# A nanobody meets a DUF6314 protein, one side chain at a time

The target is a DUF6314 domain-containing protein from Rhodobacterales: MLTLADFAGTWRLHRTIEDHLGPPGRFEGVASLRPEGDGLRYREDGVLRLGDGPAMAAHRDYLWHHAGDLIEVRFPDGRPFHAFRPEGCAPGTDHPCGLDLYRVTYDVTAWPAWGTEWVVTGPAKDYRMRSAYRRA

The starting binder is a nanobody: QVQLQESGGGLVQAGGSLRLSCAASGNIIDSYDMGWYRQAPGKEREFVAAIFYDDLLIYADSVKGRFTISRDNAKNTVYLQMNSLKPEDTAVYYCASDYPKYWGQGTQVTVSS

Computed backbone of the complex, before any changes:
Amino acid sequence: MLTLADFAGTWRLHRTIEDHLGPPGRFEGVASLRPEGDGLRYREDGVLRLGDGPAMAAHRDYLWHHAGDLIEVRFPDGRPFHAFRPEGCAPGTDHPCGLDLYRVTYDVTAWPAWGTEWVVTGPAKDYRMRSAYRRA
Amino acid sequence: QVQLQESGGGLVQAGGSLRLSCAASGNIIDSYDMGWYRQAPGKEREFVAAIFYDDLLIYADSVKGRFTISRDNAKNTVYLQMNSLKPEDTAVYYCASDYPKYWGQGTQVTVSS
Repeated sequence: MLTLADFAGTWRLHRTIEDHLGPPGRFEGVASLRPEGDGLRYREDGVLRLGDGPAMAAHRDYLWHHAGDLIEVRFPDGRPFHAFRPEGCAPGTDHPCGLDLYRVTYDVTAWPAWGTEWVVTGPAKDYRMRSAYRRA
Repeated sequence: QVQLQESGGGLVQAGGSLRLSCAASGNIIDSYDMGWYRQAPGKEREFVAAIFYDDLLIYADSVKGRFTISRDNAKNTVYLQMNSLKPEDTAVYYCASDYPKYWGQGTQVTVSS
């Protein structure tokens, strides 16, 4: 089983978005996980394209901490987002928000390559995001 | 039903700063993807910036490094901090949601040389 420290460092990040209600998307960039407090600050920076549209600068941040055997992921303001077990290919905790549902799977079976899949459903949302991480 | 109200527009000198606010009805800012768009006279509406539920922030190339989108979930408000303003940023700025798709009435930003 991996620990929080195993994720530390810089990762090349490729993401695809399969959207049933909008254009498909691609993201290419870099993710970093660096010590902050008693956890890691996750930061990704890159370029997003939707369909044939223009390139858009994109970034996001999360906070990662141990929660027993799990890794908890929070938004930068400290609100909880989800948690996952850093082993095998396993679903993280669901995150309902309003009428939408955010579901994630973490796959560390090919470590140090790892990935996530988000499936998001709601009245105006129906998309799947797959992210692949490789050490930079 | 979502209702959006922009504020904070006005006249500002080139190189200056302005902060736009978008207040939403109900407690929806942390649940909806939100964005800023602008329209200059004689031009089509163009994308400026967006903030998604998962805190992904995206920016048009013309404003990256100068504009910052943010939200305050407690105040149910999305902000656009605009720095290093240029005359080319003169436009009516609109706040918009993704579901249902709603537009605010817009707020005028005028950047004088």

The site consists mostly of target β-strands, with a few neighboring loops. The nanobody's second binding loop, CDR2, pairs backbone to backbone with target Ala57 and His59 and reaches toward target Phe81, His95 and Tyr102. The other binding loops, CDR1 and CDR3, meet the target from Pro123 to Lys125.

Every structure and outcome here is a computed prediction, with no binding measurement behind it. Residues are numbered sequentially along each chain, not by an antibody scheme. Each mutant is made from the best design so far, the incumbent, and compared with it.

## Around CDR1 and the end of CDR2

What happens on mutating binder serine 31 to glycine?

Result: Predicted binding is essentially unchanged, and the starting design stays. Serine only grazes target Lys125, and glycine makes similarly faint contacts. Binder Tyr53 trades target Phe75 and His95 for Phe81, with no evident net benefit.

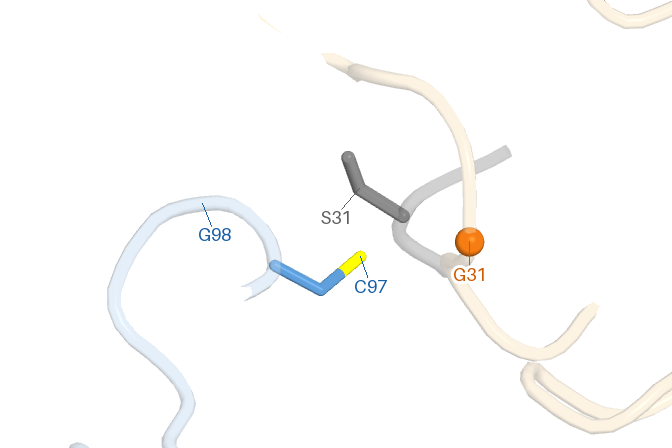
Serine 31 to glycine near target Cys97 and Gly98, with the old side chain in gray, the new residue in orange and the target's residues in blue. Dashes in these pictures mark polar contacts in a single prediction; the text follows the consensus of the predictions, so the two can differ.

How does the binder respond to changing tyrosine 59 to leucine?

Result: The modelled interaction gets weaker, so tyrosine stays. Both residues make the same backbone hydrogen bond with target Ala57, which leaves the loss unexplained by the contacts.

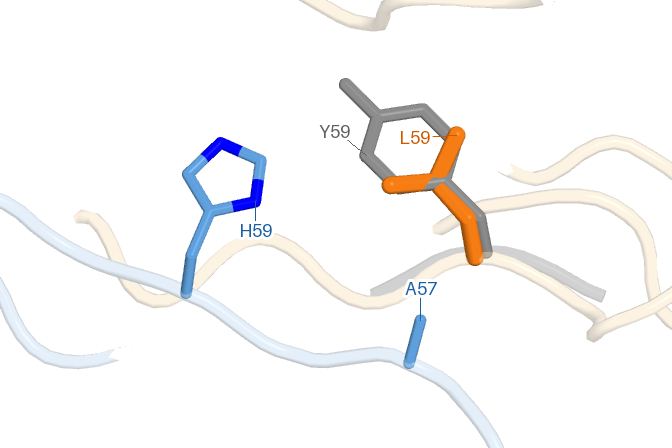
Tyrosine 59 to leucine, with target Ala57 and His59.

What does changing binder aspartate 33 to arginine do?

Result: This mutation is expected to hurt and is dropped. Aspartate forms a salt bridge with target Lys125, whereas arginine only brushes target Leu50. Binder Asp30 and Tyr32 pick up contacts with that lysine, and Tyr32 also meets target Tyr127, but these apparently cannot make up for replacing a complementary charge with a like one.

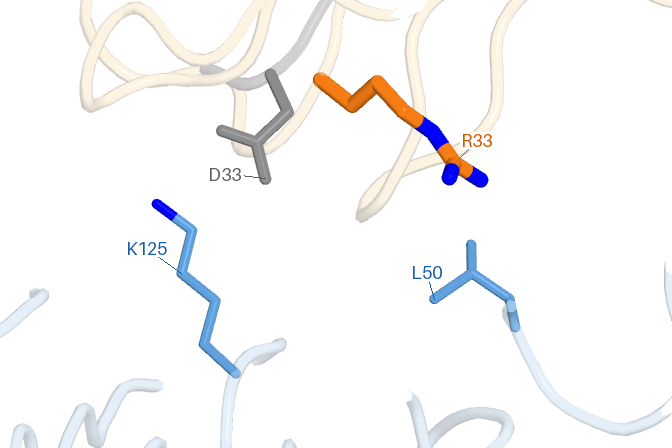
Aspartate 33 to arginine, with target Leu50 and Lys125.

## Along CDR2

What follows from mutating binder leucine 56 to valine?

Result: Predicted binding is sharply reduced, and leucine is retained. Leucine rests against target His59 and Arg60, while the mutant cannot be placed reliably on the target. Valine is shorter and branches closer to the backbone, so lost reach or a poor fit is a plausible cause.

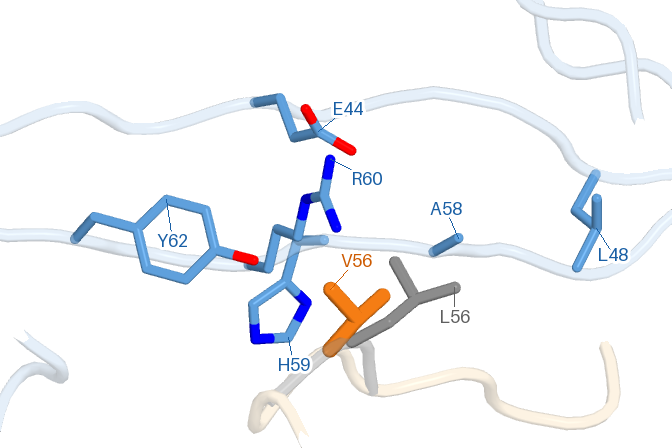
Leucine 56 to valine, overlaid on the incumbent's pose beside target Ala58, His59, Arg60 and their neighbors.

How does the change of binder aspartate 55 to glycine fare?

Result: It is favored by the calculation, and this mutant becomes the incumbent. Aspartate lies against target Phe75, whereas glycine only skims target His59, Arg60 and Phe75. Added contact is therefore an unlikely explanation. Glycine may spare the cost of stripping water from a charge beside an aromatic ring, or let the loop turn more easily.

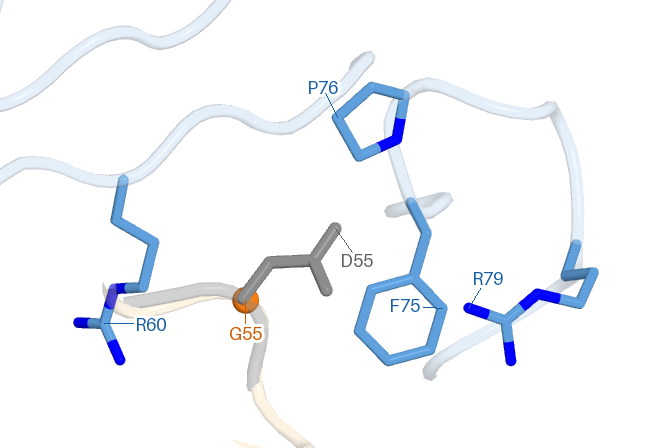
Aspartate 55 to glycine, with target Arg60, Phe75, Pro76 and Arg79.

With Gly55 in the binder, what comes of changing leucine 57 to isoleucine?

Result: The mutation is predicted to be tolerated, without a gain, and is not kept. Either side chain lies against target His59, and the backbone hydrogen bond to that residue persists.

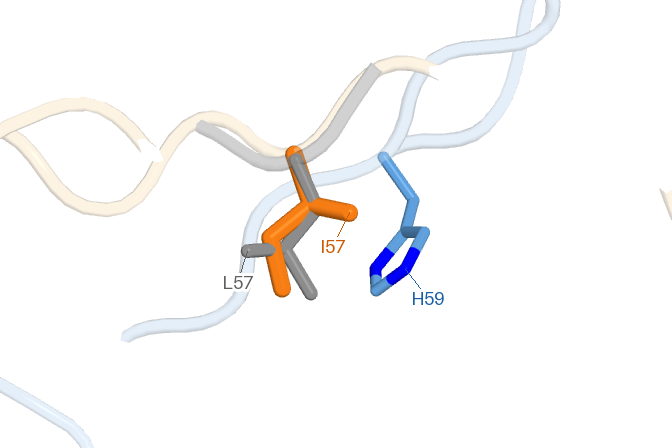
Leucine 57 to isoleucine, beside target His59.

What about mutating binder tyrosine 59 to glycine?

Result: The calculation disfavors it, so the incumbent stands. As with leucine, the backbone bond to target Ala57 survives. Tyrosine's ring may support the nanobody's own structure here, although the interface contacts do not show why it matters.

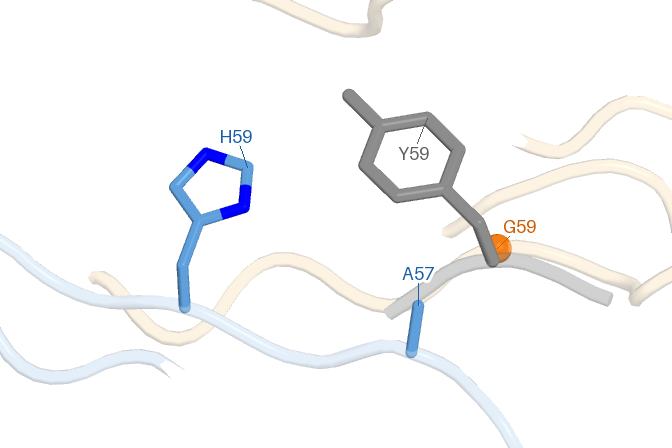
Tyrosine 59 to glycine, with target Ala57 and His59.

Where does changing binder tyrosine 53 to tryptophan lead?

Result: Predicted binding is improved, and the mutation joins Gly55 in the incumbent. Tyrosine contacts target Phe75, His95, Cys97 and Tyr102, with a hydrogen bond to His95. Tryptophan still packs against target His95 and Tyr102, now reaches Phe81, Trp118, Val120 and Met129, and hydrogen-bonds to Tyr127.

Elsewhere, binder Asp30 gains a salt bridge with target Arg79, and binder Leu56 meets target Ala58. The largely hydrophobic patch may suit tryptophan better than hydroxyl-bearing tyrosine, though no single contact can be given the credit.

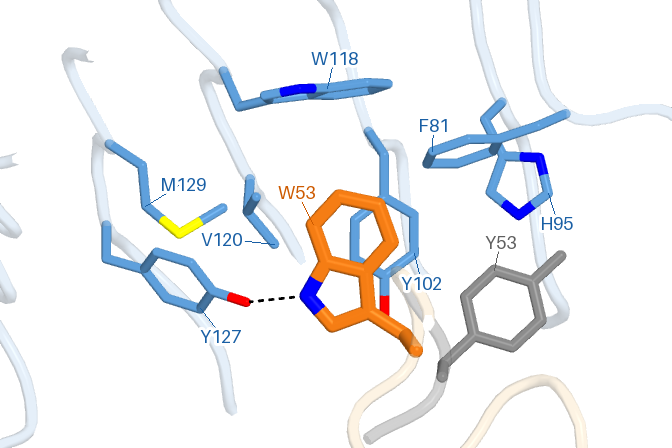
Tyrosine 53 to tryptophan, among target Phe81, His95, Tyr102, Trp118, Val120, Tyr127 and Met129.

Now that the binder carries Trp53, what does leucine 57 to isoleucine do?

Result: The modelled interaction again holds about steady, and leucine remains. The packing and backbone bond with target His59 are preserved, suggesting that either branching pattern fits here.

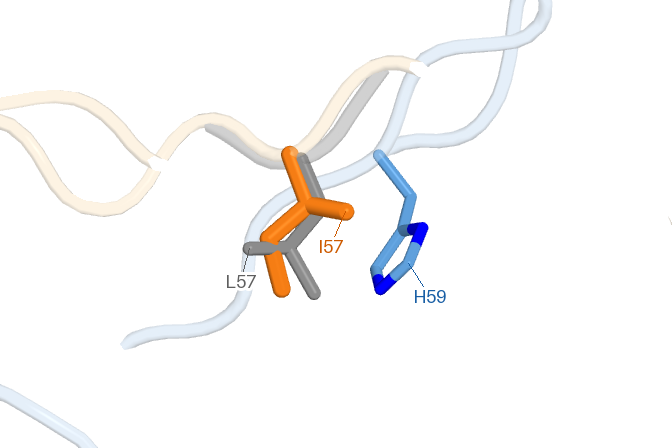
Leucine 57 to isoleucine in the Trp53 binder, beside target His59.

## CDR1 and CDR3

What is the effect of changing binder aspartate 30 to glycine?

Result: Predicted binding hardly moves, so the incumbent is retained. The salt bridge with target Arg79 disappears, leaving only a glancing contact with target Cys97. That bridge seems to contribute little, as often happens when water competes for both charges.

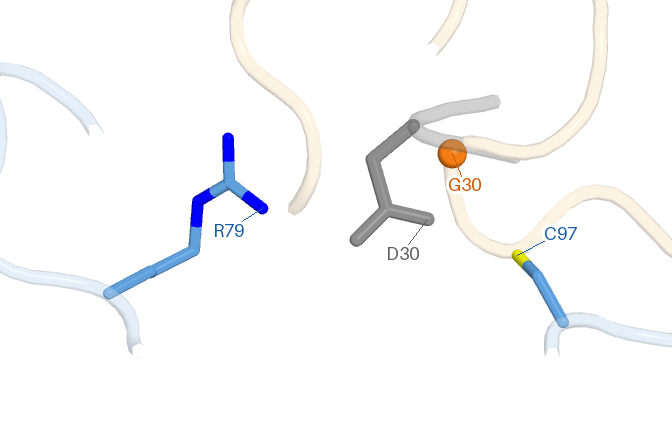
Aspartate 30 to glycine, with target Arg79 and Cys97.

In CDR3, how does aspartate 98 to glutamate turn out?

Result: The calculation has no clear preference, and aspartate stays. Neither residue makes a lasting contact with the target. The bridge from binder Asp30 to target Arg79 is lost here too, again without evident cost.

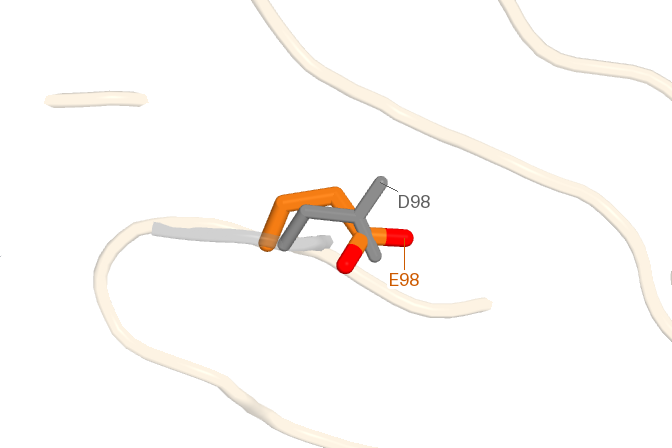
Aspartate 98 to glutamate, with no target residue near enough to draw.

What comes of mutating binder serine 31 to threonine?

Result: It is expected neither to help nor to hurt, and is not carried forward. Both residues sit against target Cys97, so the extra methyl group appears to add little. Binder Asp30 loses its bridge, and binder Tyr99 its packing against target Ala124.

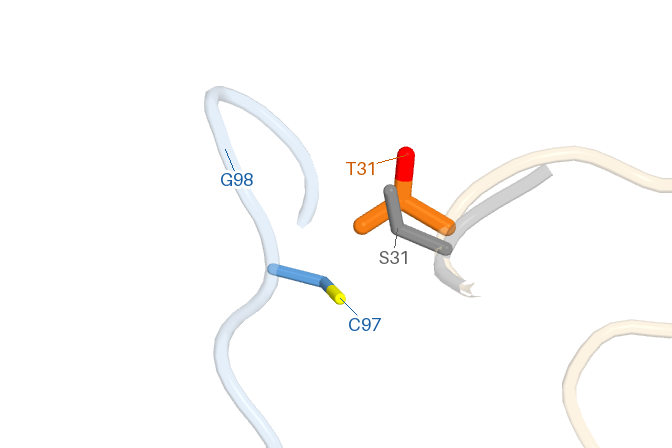
Serine 31 to threonine, with target Cys97 and Gly98.

## CDR2 against the target's strands

How does the binder take the change of leucine 56 to glutamate?

Result: This is predicted to be severely damaging, and the incumbent keeps its leucine. That side chain lies across target Ala58, His59 and Arg60, while the mutant yields no dependable model of the complex. Although target Arg60 offers an opposite charge, the glutamate and valine results together suggest a need for both leucine's shape and its nonpolar character.

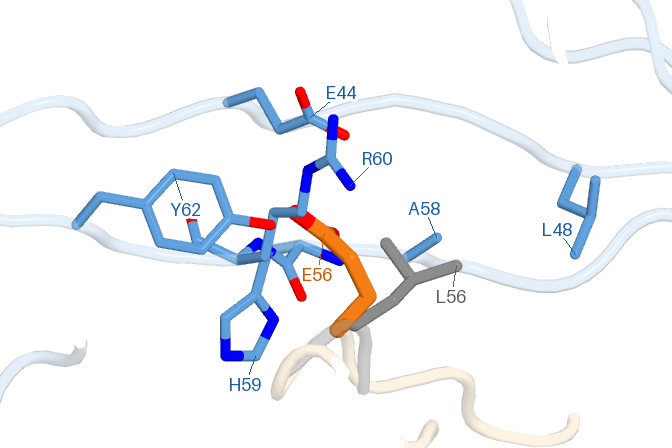
Leucine 56 to glutamate, overlaid on the incumbent's pose among target Glu44, Leu48, Ala58, His59, Arg60 and Tyr62.

What happens on changing binder tryptophan 53 to valine?

Result: Predicted binding is about the same, and tryptophan stays. Valine packs only against target Cys97 and Tyr102, giving up most of tryptophan's reach and its hydrogen bond to target Tyr127. Binder Leu56 also loses target Ala58. The contacts do not explain the tie, though hydrophobic character may count for more than size here.

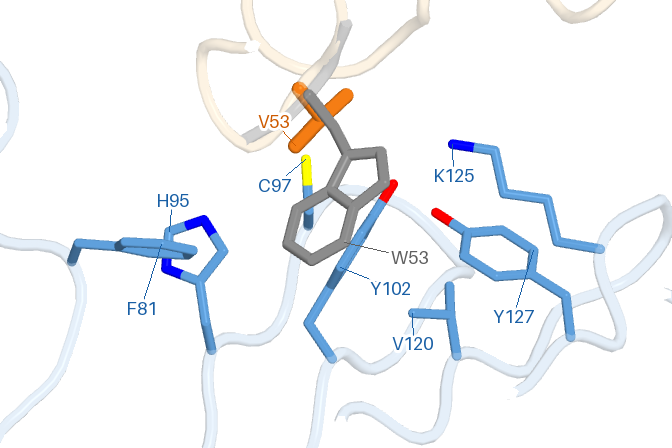
Tryptophan 53 to valine, with target Phe81, His95, Cys97, Tyr102, Val120, Lys125 and Tyr127.

What does mutating binder isoleucine 58 to proline bring?

Result: The modelled interaction is about as strong as before, and the mutation is not adopted. Proline keeps the contacts with target Leu48 and Met56 but loses target Ala58, and binder Asp30 loses its bridge. Proline's nonpolar ring may cover enough of this greasy patch to stand in for isoleucine.

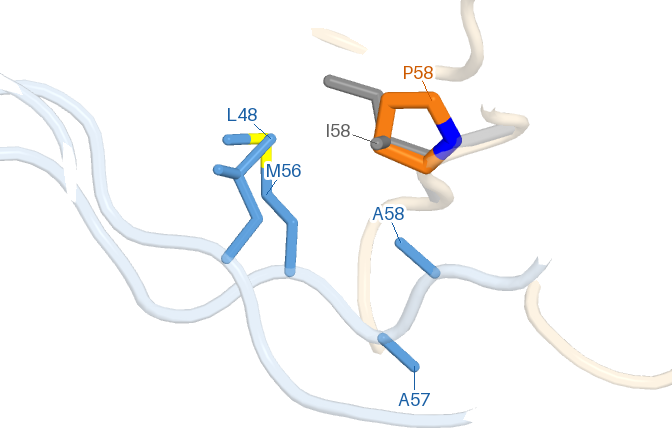
Isoleucine 58 to proline, with target Leu48, Met56, Ala57 and Ala58.

## The whole interface

The best design overall carries aspartate 55 to glycine and tyrosine 53 to tryptophan, and is predicted to bind better than the starting nanobody.

Its sequence is: QVQLQESGGGLVQAGGSLRLSCAASGNIIDSYDMGWYRQAPGKEREFVAAIFWDGLLIYADSVKGRFTISRDNAKNTVYLQMNSLKPEDTAVYYCASDYPKYWGQGTQVTVSS

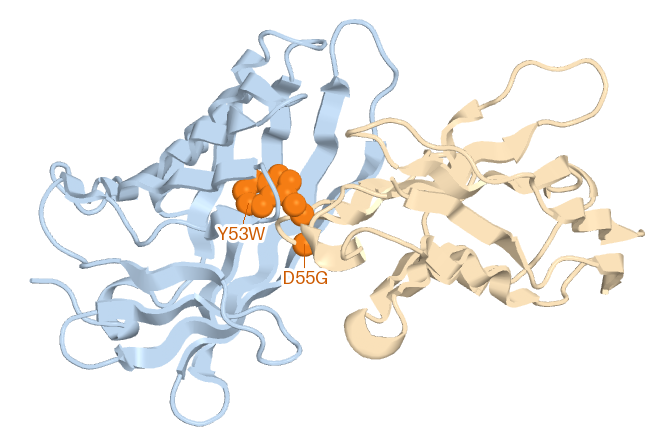
The final complex, with the target in pale blue, the binder in pale orange and mutated binder positions 53 and 55 as orange spheres.

The predictions favor an interface built on CDR2. The backbones of binder residues 57 and 59 pair with target His59 and Ala57, while binder Leu56 lies across target Ala58 to Arg60. At binder position 55, glycine is preferred to aspartate. Position 53 appears to suit a hydrophobic side chain, with tryptophan ahead of tyrosine and valine about level with tryptophan.

The calculation also favors keeping binder Tyr59, and the negative charge of binder Asp33 opposite target Lys125. Binder Asp54 forms a salt bridge with target Arg60, and binder Phe47 packs against target Met56, but neither is tested by mutation. Binder positions 57 and 58 accept the nonpolar alternatives tried, and 30, 31 and 98 tolerate their substitutions.

The changes to avoid in the binder, by these predictions, are reversing the charge at 33, trading the ring at 59 for leucine or glycine and, above all, replacing Leu56 with a shorter branched or an acidic side chain.